# Editing an antibody against a bacterial S4 domain protein

An arginine sits on a loop of this target, offering a positive charge, hydrogen-bond donors and a long side chain to lean against. A glutamate lies close by, and neighbouring strands supply valines, so a binder meets both charges and a nonpolar patch. The target is an RNA-binding S4 domain-containing protein from Hyphomicrobiales, and the binder is an antibody Fv. All structures and binding changes here are computed from predicted interfaces, and none is measured.

Target sequence: MPGTPPPPAGAEPARQRLDKWLWFTRVVKTRSLAARLVTEGHVRVNSVRVETASKAVKPGDVVTVALERHVRVLKVLAGGERRGPAPEAQTLYEDLAPRPSPSAGADAESDADEADG

Starting antibody: VH: QVQLQQSGSELVRPGASVKLSCKASGYTFTYQWTHWVKQRPGQGLEWIGTILPGDGSTYYDEKFKNKATLTVDTSSSTAFMQLSSLTSEDSAVYFCTRDEFYGRKFYQFAYWGQGTLVTVSA VL: QAVVTQESALTTSPGETVTLTCRSSTGAITKDNSVNWVQEKPDHFFTGLIGDMNNRVPGVPARFSGSLIGHKAALTITGAQTEDESVYFCALRDDRRRVFGGGTKLTVL

Predicted complex (target, then binder):
């Protein structure tokens, strides 16, 4: 963990790097893929395109990820501490664009859950 | 085929408020940021603000944060803008416009409503 | 508080290539400004043309392209047609704000 100081007492919500957050939420399988999505311009935070993978997100921010076959629109609820199982990951966000069932989508759960199912 | 249908013209008195509507169809309303834009003759376009219907998040230009209030009703797929304390400076055509995603690309101001004329007269 | 400047008017002829520009008073335009281009046809009929500097909105004819040229954003119409006679606005991002240019009236003779 790069020595990031804790947030000031009684003040601001914790901030978390966008690439880490995308990885902890299981939006992508690896942190390097998360960073690449950001640097290639496929992610917006609060309607603004972000190309810096270390951009901090905080509770209340809306993250939009434009993927090859679908879009994710996620409201940040919390930062994560690890890439846990899917139920834990789902506590980190509210899904504002829930997909119906994973389609015959070639990329069913895998692109939303790269944890290896 | 109109994806954003705006409410009709308004004639209002100074000091009053007005609520404009923008009914969406043909796309998933909750996914796309919806913007409001003001056009006065000879003044070009002014961005007022934006709202994400999925959770009601808003951002405003500082010039409008005490003038305009953006809301949505997701059950009717309708975005609203209330303008308060109207003056003659608020006489304009007001547009709603929305973002789009296609492939892995983003587009802002991709599709526009037809505009609503607001006339503030003494 | 950026001021976004466009040519007030340009004239071209059918078949010609014309380039409209957009500059910011706060400095050179970069990809971080996420420039968009919109077209206004008569009776306040607006359509989006270009998103995010160079992404053509689906359905927009291929003759429209967006780019950076020097310190400015540019909209190029390659092989202008008479129906391209319109007013064209650029909009750029300044932090969370969007700022529109004054618009360029394009005449196609």
């Amino acid at each position: 963990m790069p020595g990031t100081p804790p947030p000031p007492a009684g003040a601001e919500p914790a901030r978390q790097r966008l690439d880490k957050w995308l990885w902890f939420t299981r939006v992508v399988k690896t942190r390097s893929l998360a960073a690449r999505l950001v640097t290639e311009g496929h992610v917006r935070v609060n309607s603004v395109r972000v190309e810096t993978a270390s951009k901090a997100v905080k509770p209340g921010d809306v993250v939009t990820v434009a993927l090859e076959r679908h879009v994710r629109v996620l409201k940040v609820l919390a930062g994560g501490e690890r890439r846990g199982p899917a139920p834990e990951a789902q506590t980190l966000y509210e899904d504002l664009a829930p997909r119906p069932s994973p389609s015959a989508g070639a990329d069913a759960e895998s692109d939303a859950d790269e944890a290896d199912g | 085929q109109v994806q954003l249908q705006q409410s009709g013209s308004e004639l209002v008195r100074p000091g009053a408020s007005v609520k404009l509507s923008c009914k969406a169809s043909g796309y998933t309303f909750t996914y796309q940021w919806t913007h409001w834009v003001k056009q006065r003759p000879g003044q070009g376009l002014e961005w007022i603000g934006t709202i994400l219907p999925g959770d009601g998040s808003t951002y405003y230009d500082e010039k409008f944060k005490n003038k305009a209030t953006l809301t949505v009703d997701t059950s009717s797929s309708t975005a609203f803008m209330q303008l308060s304390s109207l003056t003659s400076e608020d006489s304009a055509v007001y547009f709603c416009t929305r973002d789009e995603f296609y492939g892995r690309k983003f587009y802002q101001f991709a599709y526009w409503g037809q505009g609503t004329l607001v006339t503030v007269s003494a | 508080q950026a001021v976004v400047t466009q040519e007030s008017a340009l004239t071209t002829s059918p078949g010609e290539t014309v380039t409209l520009t957009c500059r910011s008073s706060t400095g050179a335009i970069t990809k971080d400004n996420s420039v968009n281009w919109v077209q206004e046809k008569p009776d306040h009929f607006f359509t989006g043309l270009i998103g995010d500097m160079n992404n053509r909105v689906p359905g927009v004819p291929a003759r429209f392209s967006g780019s950076l040229i020097g310190h400015k954003a540019a909209l190029t119409i390659t092989g202008a047609q008479t129906e391209d006679e319109s007013v064209y606005f650029c909009a750029l991002r300044d932090d969370r704000r969007r700022v529109f240019g004054g618009g360029t009236k394009l005449t196609v003779l």

Numbering runs sequentially along each chain, without an antibody numbering scheme. The arginine is target R49 and the glutamate is target E51, and both face the light chain. Each candidate is compared with the baseline, meaning the best design up to that point.

## Light-chain D32→S

Light-chain D32, in CDR-L1, holds its negative charge close to target E51. Set against the baseline, the D32→S candidate is predicted to bind more tightly.

The serine only grazes E51, so the likely gain is relief from repulsion between like charges. A small neutral side chain suits a position beside an acid, and this edit joins the baseline.

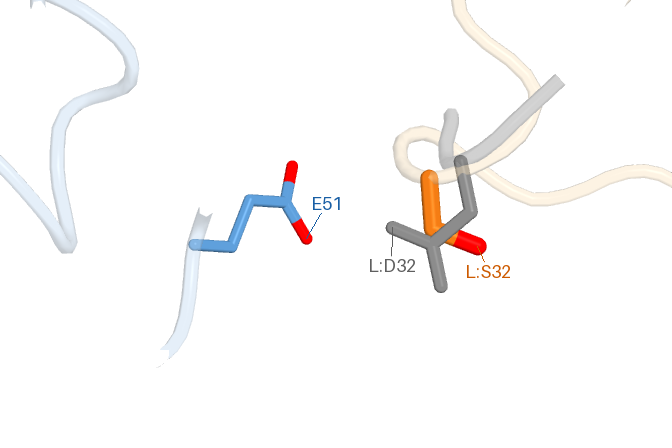
Light-chain D32→S beside target E51, with the old side chain in gray, the new one in orange and target residues in blue. The close-ups each come from a single predicted structure, whose polar contacts are dashed; the text counts only contacts that most of the models share.

## Heavy-chain L52→F

Heavy-chain L52, in CDR-H2, rests against V62 on a target strand. Introducing L52→F sharply lowers the predicted affinity.

The candidate cannot be placed reliably on the target, so its contacts are unknown. Phenylalanine is hydrophobic like leucine, but its broad, rigid ring may fit this spot poorly. Leucine stays.

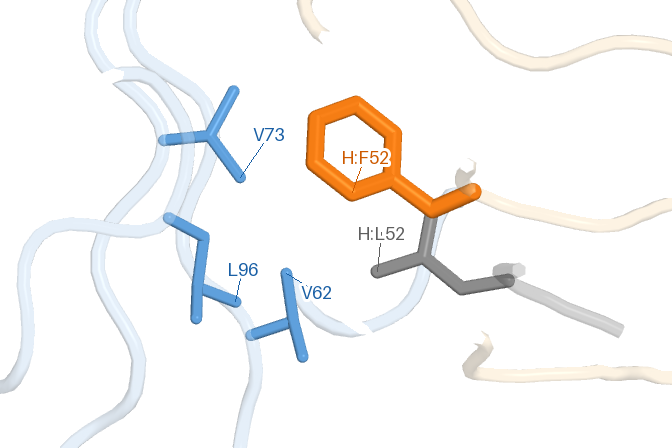
Heavy-chain L52→F with target V62, V73 and L96.

## Heavy-chain Y31→L

Heavy-chain Y31, in CDR-H1, lies against target V71 and A97. Applied to the baseline, Y31→L is predicted to be roughly neutral for binding.

Leucine still meets A97 and trades V71 for V73. Nonpolar contact from a plain aliphatic side chain seems to serve as well as the tyrosine ring. With no clear gain, the baseline is unchanged.

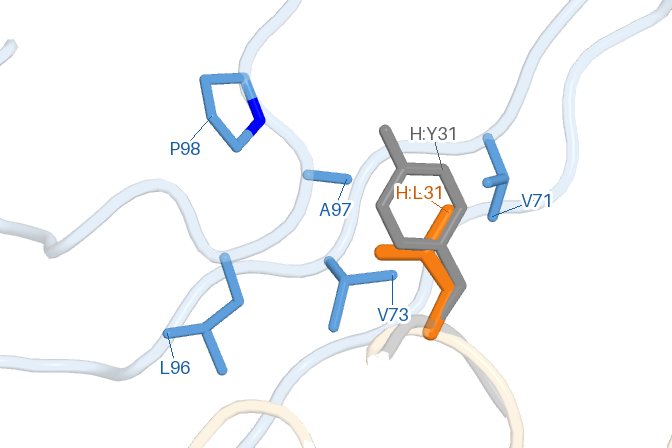
Heavy-chain Y31→L among target V71, V73, L96, A97 and P98.

## Heavy-chain W33→L

Heavy-chain W33, in CDR-H1, spans target N46, S47 and V62. Introducing W33→L is expected to reduce binding greatly.

No dependable bound arrangement emerges. Tryptophan's large, flat ring can cover a polar loop and a neighbouring valine together, which leucine is probably too small to do. The edit is dropped.

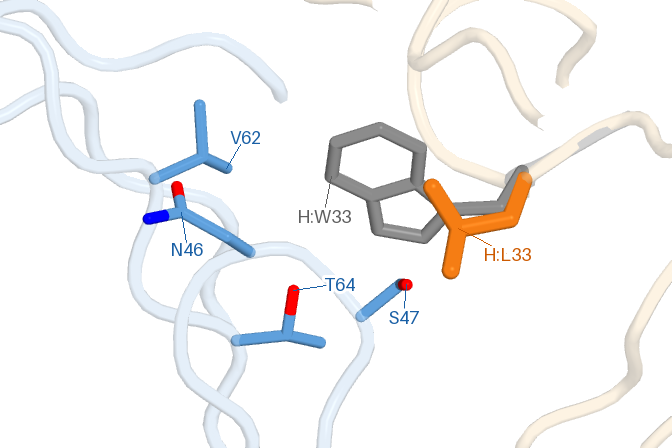
Heavy-chain W33→L laid onto the earlier design's pose, with target N46, S47, V62 and T64.

## Light-chain K31→S/S34→H/D52→Y

In the baseline, light-chain K31 only brushes target R49 and E51, while light-chain S34 sits against R49. Light-chain D52, in CDR-L2, also lies against R49 and forms salt bridges with it and with target R44. With K31→S/S34→H/D52→Y in place, predicted affinity is much worse.

S31 makes no lasting contact, and H34 and Y52 both touch R49, but position 52 loses its salt bridges. Elsewhere, heavy-chain D99 pairs with R44, heavy-chain F106 reaches R49, and heavy-chain W33 leaves target V62. Removing an acid from beside the arginines is a plausible cost, as is crowding R49, although the edits cannot be judged separately. None is kept.

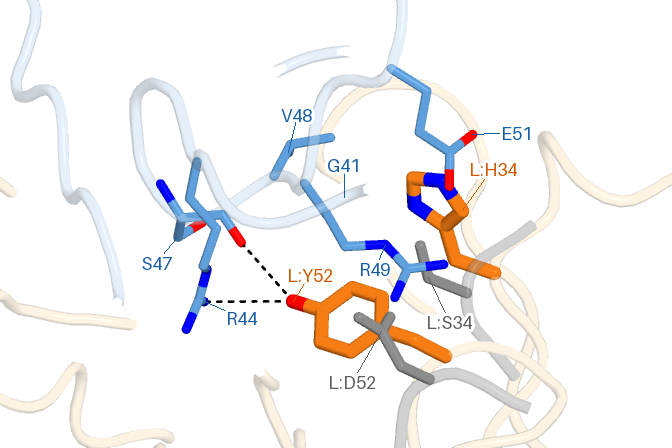
Light-chain S34→H/D52→Y with target G41, R44, S47, V48, R49 and E51.

## Heavy-chain W33→T

This candidate puts a small, branched, polar residue where heavy-chain W33 covers target N46, S47 and V62. As a variant of the baseline, W33→T is predicted to be a far weaker binder.

Its placement on the target is uncertain. Both polar threonine and nonpolar leucine fare badly here, which suggests that the size and shape of the ring are what count. Tryptophan remains.

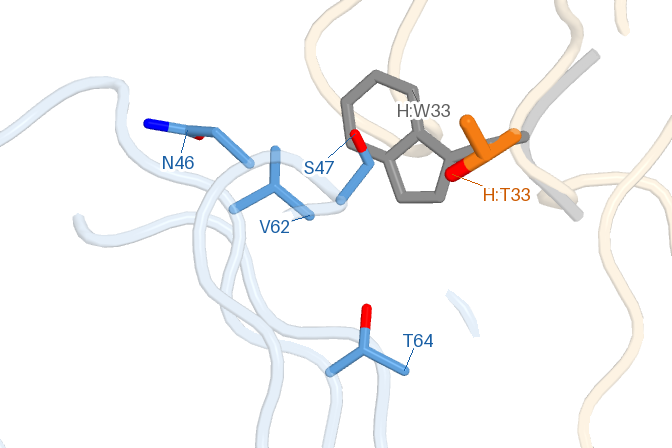
Heavy-chain W33→T laid onto the earlier design's pose, with target N46, S47, V62 and T64.

## Light-chain S34→Y

Light-chain S34, in CDR-L1, sits directly against target R49. Compared with the baseline, the S34→Y candidate is predicted to bind much more weakly.

The complex is too uncertain to read contacts from. Aromatic rings often stack well on arginine, but they need room, and this position may have little. That reading also fits the earlier candidate carrying histidine here. Serine stays.

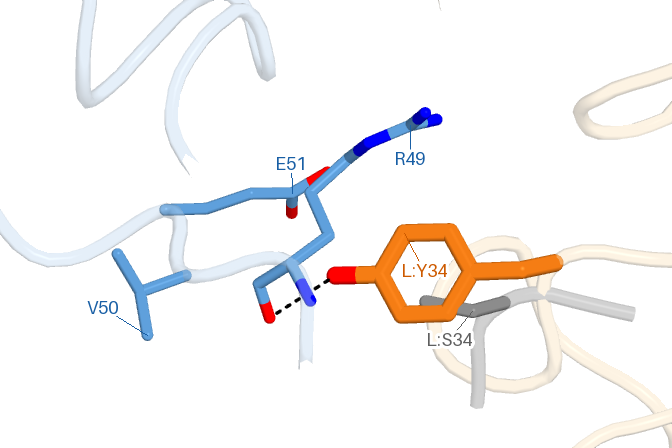
Light-chain S34→Y with target R49, V50 and E51.

## Heavy-chain L52→F/S57→Y/Q108→E

Heavy-chain L52 contacts target V62, which heavy-chain S57 only skims. Heavy-chain Q108, in CDR-H3, hydrogen-bonds to the backbone of target S47. Introducing L52→F/S57→Y/Q108→E lowers the computed affinity by a wide margin.

The new contacts look attractive: F52 meets V62, V73 and L96, Y57 lies against target N46, and E108 forms a salt bridge with target R44. Heavy-chain R104 also pairs with target E114. However, heavy-chain Y59 loses its hydrogen bond and its packing with N46, perhaps displaced by Y57. Since L52→F is already costly alone, the effects of the other edits remain open. The baseline stands.

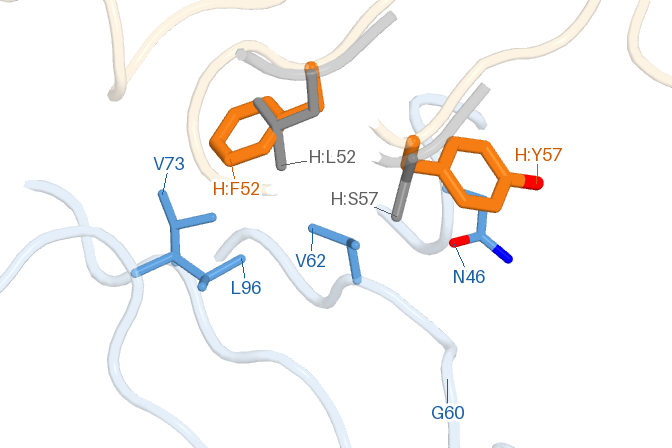
Heavy-chain L52→F/S57→Y with target N46, G60, V62, V73 and L96.

## Heavy-chain T50→I/L52→I and light-chain D52→R

Heavy-chain T50 makes slight contact with target S47, heavy-chain L52 meets target V62, and light-chain D52 pairs with target R44 and R49. Applied together, these edits are predicted to be highly detrimental to binding.

The candidate has no trustworthy docked position. Putting an arginine where an acid faced the target's arginines should turn attraction into repulsion, making D52→R the natural suspect. The isoleucines may also disturb the fit of CDR-H2, and nothing separates these effects. All are discarded.

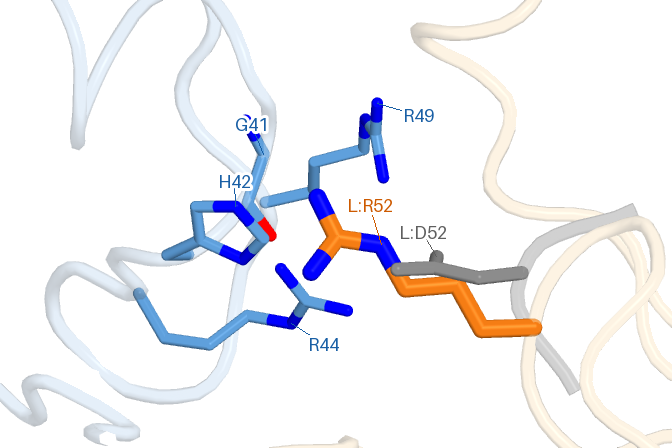
Light-chain D52→R laid onto the earlier design's pose, with target G41, H42, R44 and R49.

## Heavy-chain S57→G

Heavy-chain S57, in CDR-H2, makes only glancing contact with target V62. Introducing S57→G is expected to lower binding steeply.

No convincing complex results, and so faint a contact does not explain the loss. Glycine adds backbone freedom and might loosen the loop that presents heavy-chain L52, D55 and Y59. Serine is retained.

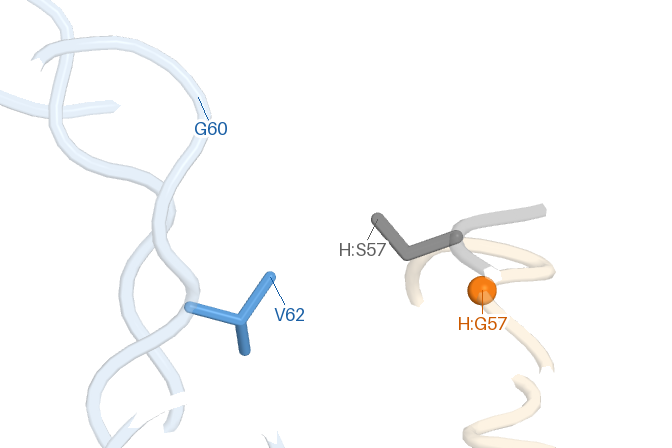
Heavy-chain S57→G near target G60 and V62.

## Light-chain R93→L

Light-chain R93, in CDR-L3, leans on target V48. With R93→L in place, predicted affinity improves.

Leucine keeps the same partner. A valine offers nothing to a charged group, so a hydrophobic side chain probably suits it better, and the edit also removes a positive charge near target R49. R93→L joins light-chain D32→S in the baseline.

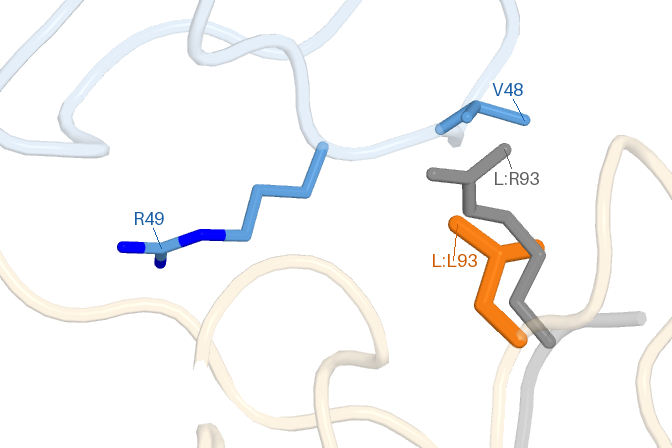
Light-chain R93→L with target V48 and R49.

## Heavy-chain L52→F on the updated baseline

Heavy-chain L52 still contacts target V62, now in a design carrying light-chain L93. As a variant of this baseline, L52→F is predicted to be a much weaker binder.

This time the ring can be placed, and it touches V62, V73 and L96. These contacts do not account for the loss, though the extra bulk may strain the surrounding fit. Touching more residues need not make a better interface, and leucine stays.

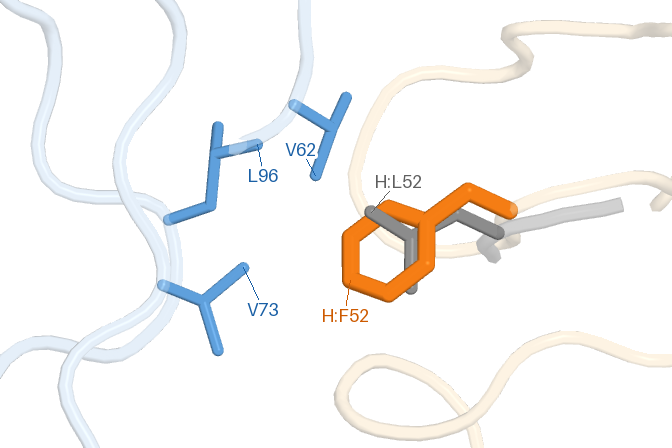
Heavy-chain L52→F on the updated baseline, with target V62, V73 and L96.

## Heavy-chain G54→D/Y59→F and light-chain S32→P

Heavy-chain G54 lightly touches target L96, heavy-chain Y59 lies against target N46 and hydrogen-bonds to it, and light-chain S32 grazes target E51. Set against the baseline, this candidate is predicted to bind far more weakly.

F59 keeps the packing but lacks the hydroxyl for the hydrogen bond. D54 remains at the edge of L96, and P32 brushes R49 and E51. Heavy-chain Q108 loses its hydrogen bonds to target S47, while heavy-chain D99 gains a salt bridge with target R44. The missing hydroxyl may matter, but replacing glycine or inserting proline can also distort a loop. None of these edits is carried forward.

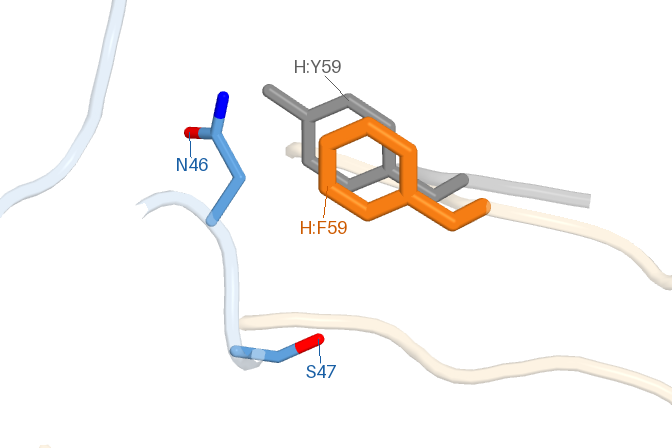
Heavy-chain Y59→F with target N46 and S47.

## Heavy-chain Y31→K/Q32→E/F101→I

In this baseline, heavy-chain Y31 contacts target A97, heavy-chain Q32 has no consistent partner, and heavy-chain F101, in CDR-H3, rests on target V71. Introducing Y31→K/Q32→E/F101→I raises the predicted affinity.

K31 lies against V73 and A97, presumably using its hydrocarbon stem much as leucine did. E32 comes just within reach of target R44, and I101 keeps the contact with V71. Heavy-chain D99 pairs with R44, while heavy-chain F106 gains contact with target R49 and light-chain S34 hydrogen-bonds to it. In exchange, heavy-chain W33 leaves target V62 and heavy-chain Q108 loses its hydrogen bonds to target S47. Better accommodation of the arginines may explain the gain, but the credit belongs to the set, which is kept whole.

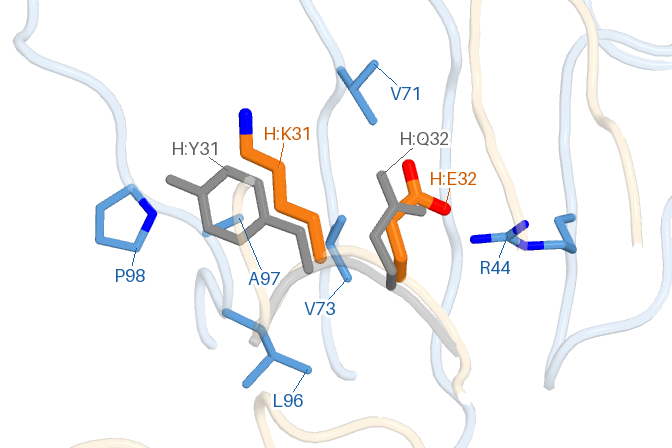
Heavy-chain Y31→K/Q32→E with target R44, V71, V73, L96, A97 and P98.

## The resulting design

The best design combines light-chain D32→S/R93→L with heavy-chain Y31→K/Q32→E/F101→I. It is predicted to bind far better than the starting antibody, and its interface is modelled with confidence.

Final antibody: VH: QVQLQQSGSELVRPGASVKLSCKASGYTFTKEWTHWVKQRPGQGLEWIGTILPGDGSTYYDEKFKNKATLTVDTSSSTAFMQLSSLTSEDSAVYFCTRDEIYGRKFYQFAYWGQGTLVTVSA VL: QAVVTQESALTTSPGETVTLTCRSSTGAITKSNSVNWVQEKPDHFFTGLIGDMNNRVPGVPARFSGSLIGHKAALTITGAQTEDESVYFCALLDDRRRVFGGGTKLTVL

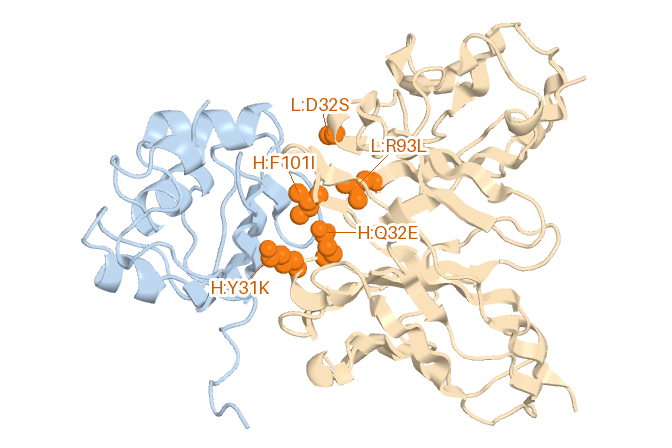
The whole final complex, with the target in pale blue, the binder in pale orange and side chains that differ from the start as orange spheres.

## What this target wants

Around the target's arginines, the predictions favor acids and small polar groups. Light-chain D52 pairs with R49, light-chain S34 hydrogen-bonds to it, and heavy-chain D99 pairs with R44. Beside target E51, neutral serine at light-chain 32 is preferred to aspartate.

On the valines, the predictions favor moderate aliphatic side chains: leucine at light-chain 93 for V48 and at heavy-chain 52 for V62. Isoleucine at heavy-chain 101 is compatible with V71, and heavy-chain 31 tolerates varied side chains with nonpolar surface. The target's N46 and S47 call for the broad ring of heavy-chain W33, with heavy-chain Y59 adding a hydrogen bond to N46. Heavy-chain F106 across target H42 to R44, R104 at H42 and D55 at target K75 also carry the modelled interface, although no candidate edits them.

The predictions argue against shrinking heavy-chain W33, or placing phenylalanine at heavy-chain 52, glycine at heavy-chain 57 or tyrosine at light-chain 34. Less certainly, because the evidence comes from combined edits, they also discourage giving up the acid at light-chain 52 or the hydroxyl of heavy-chain Y59.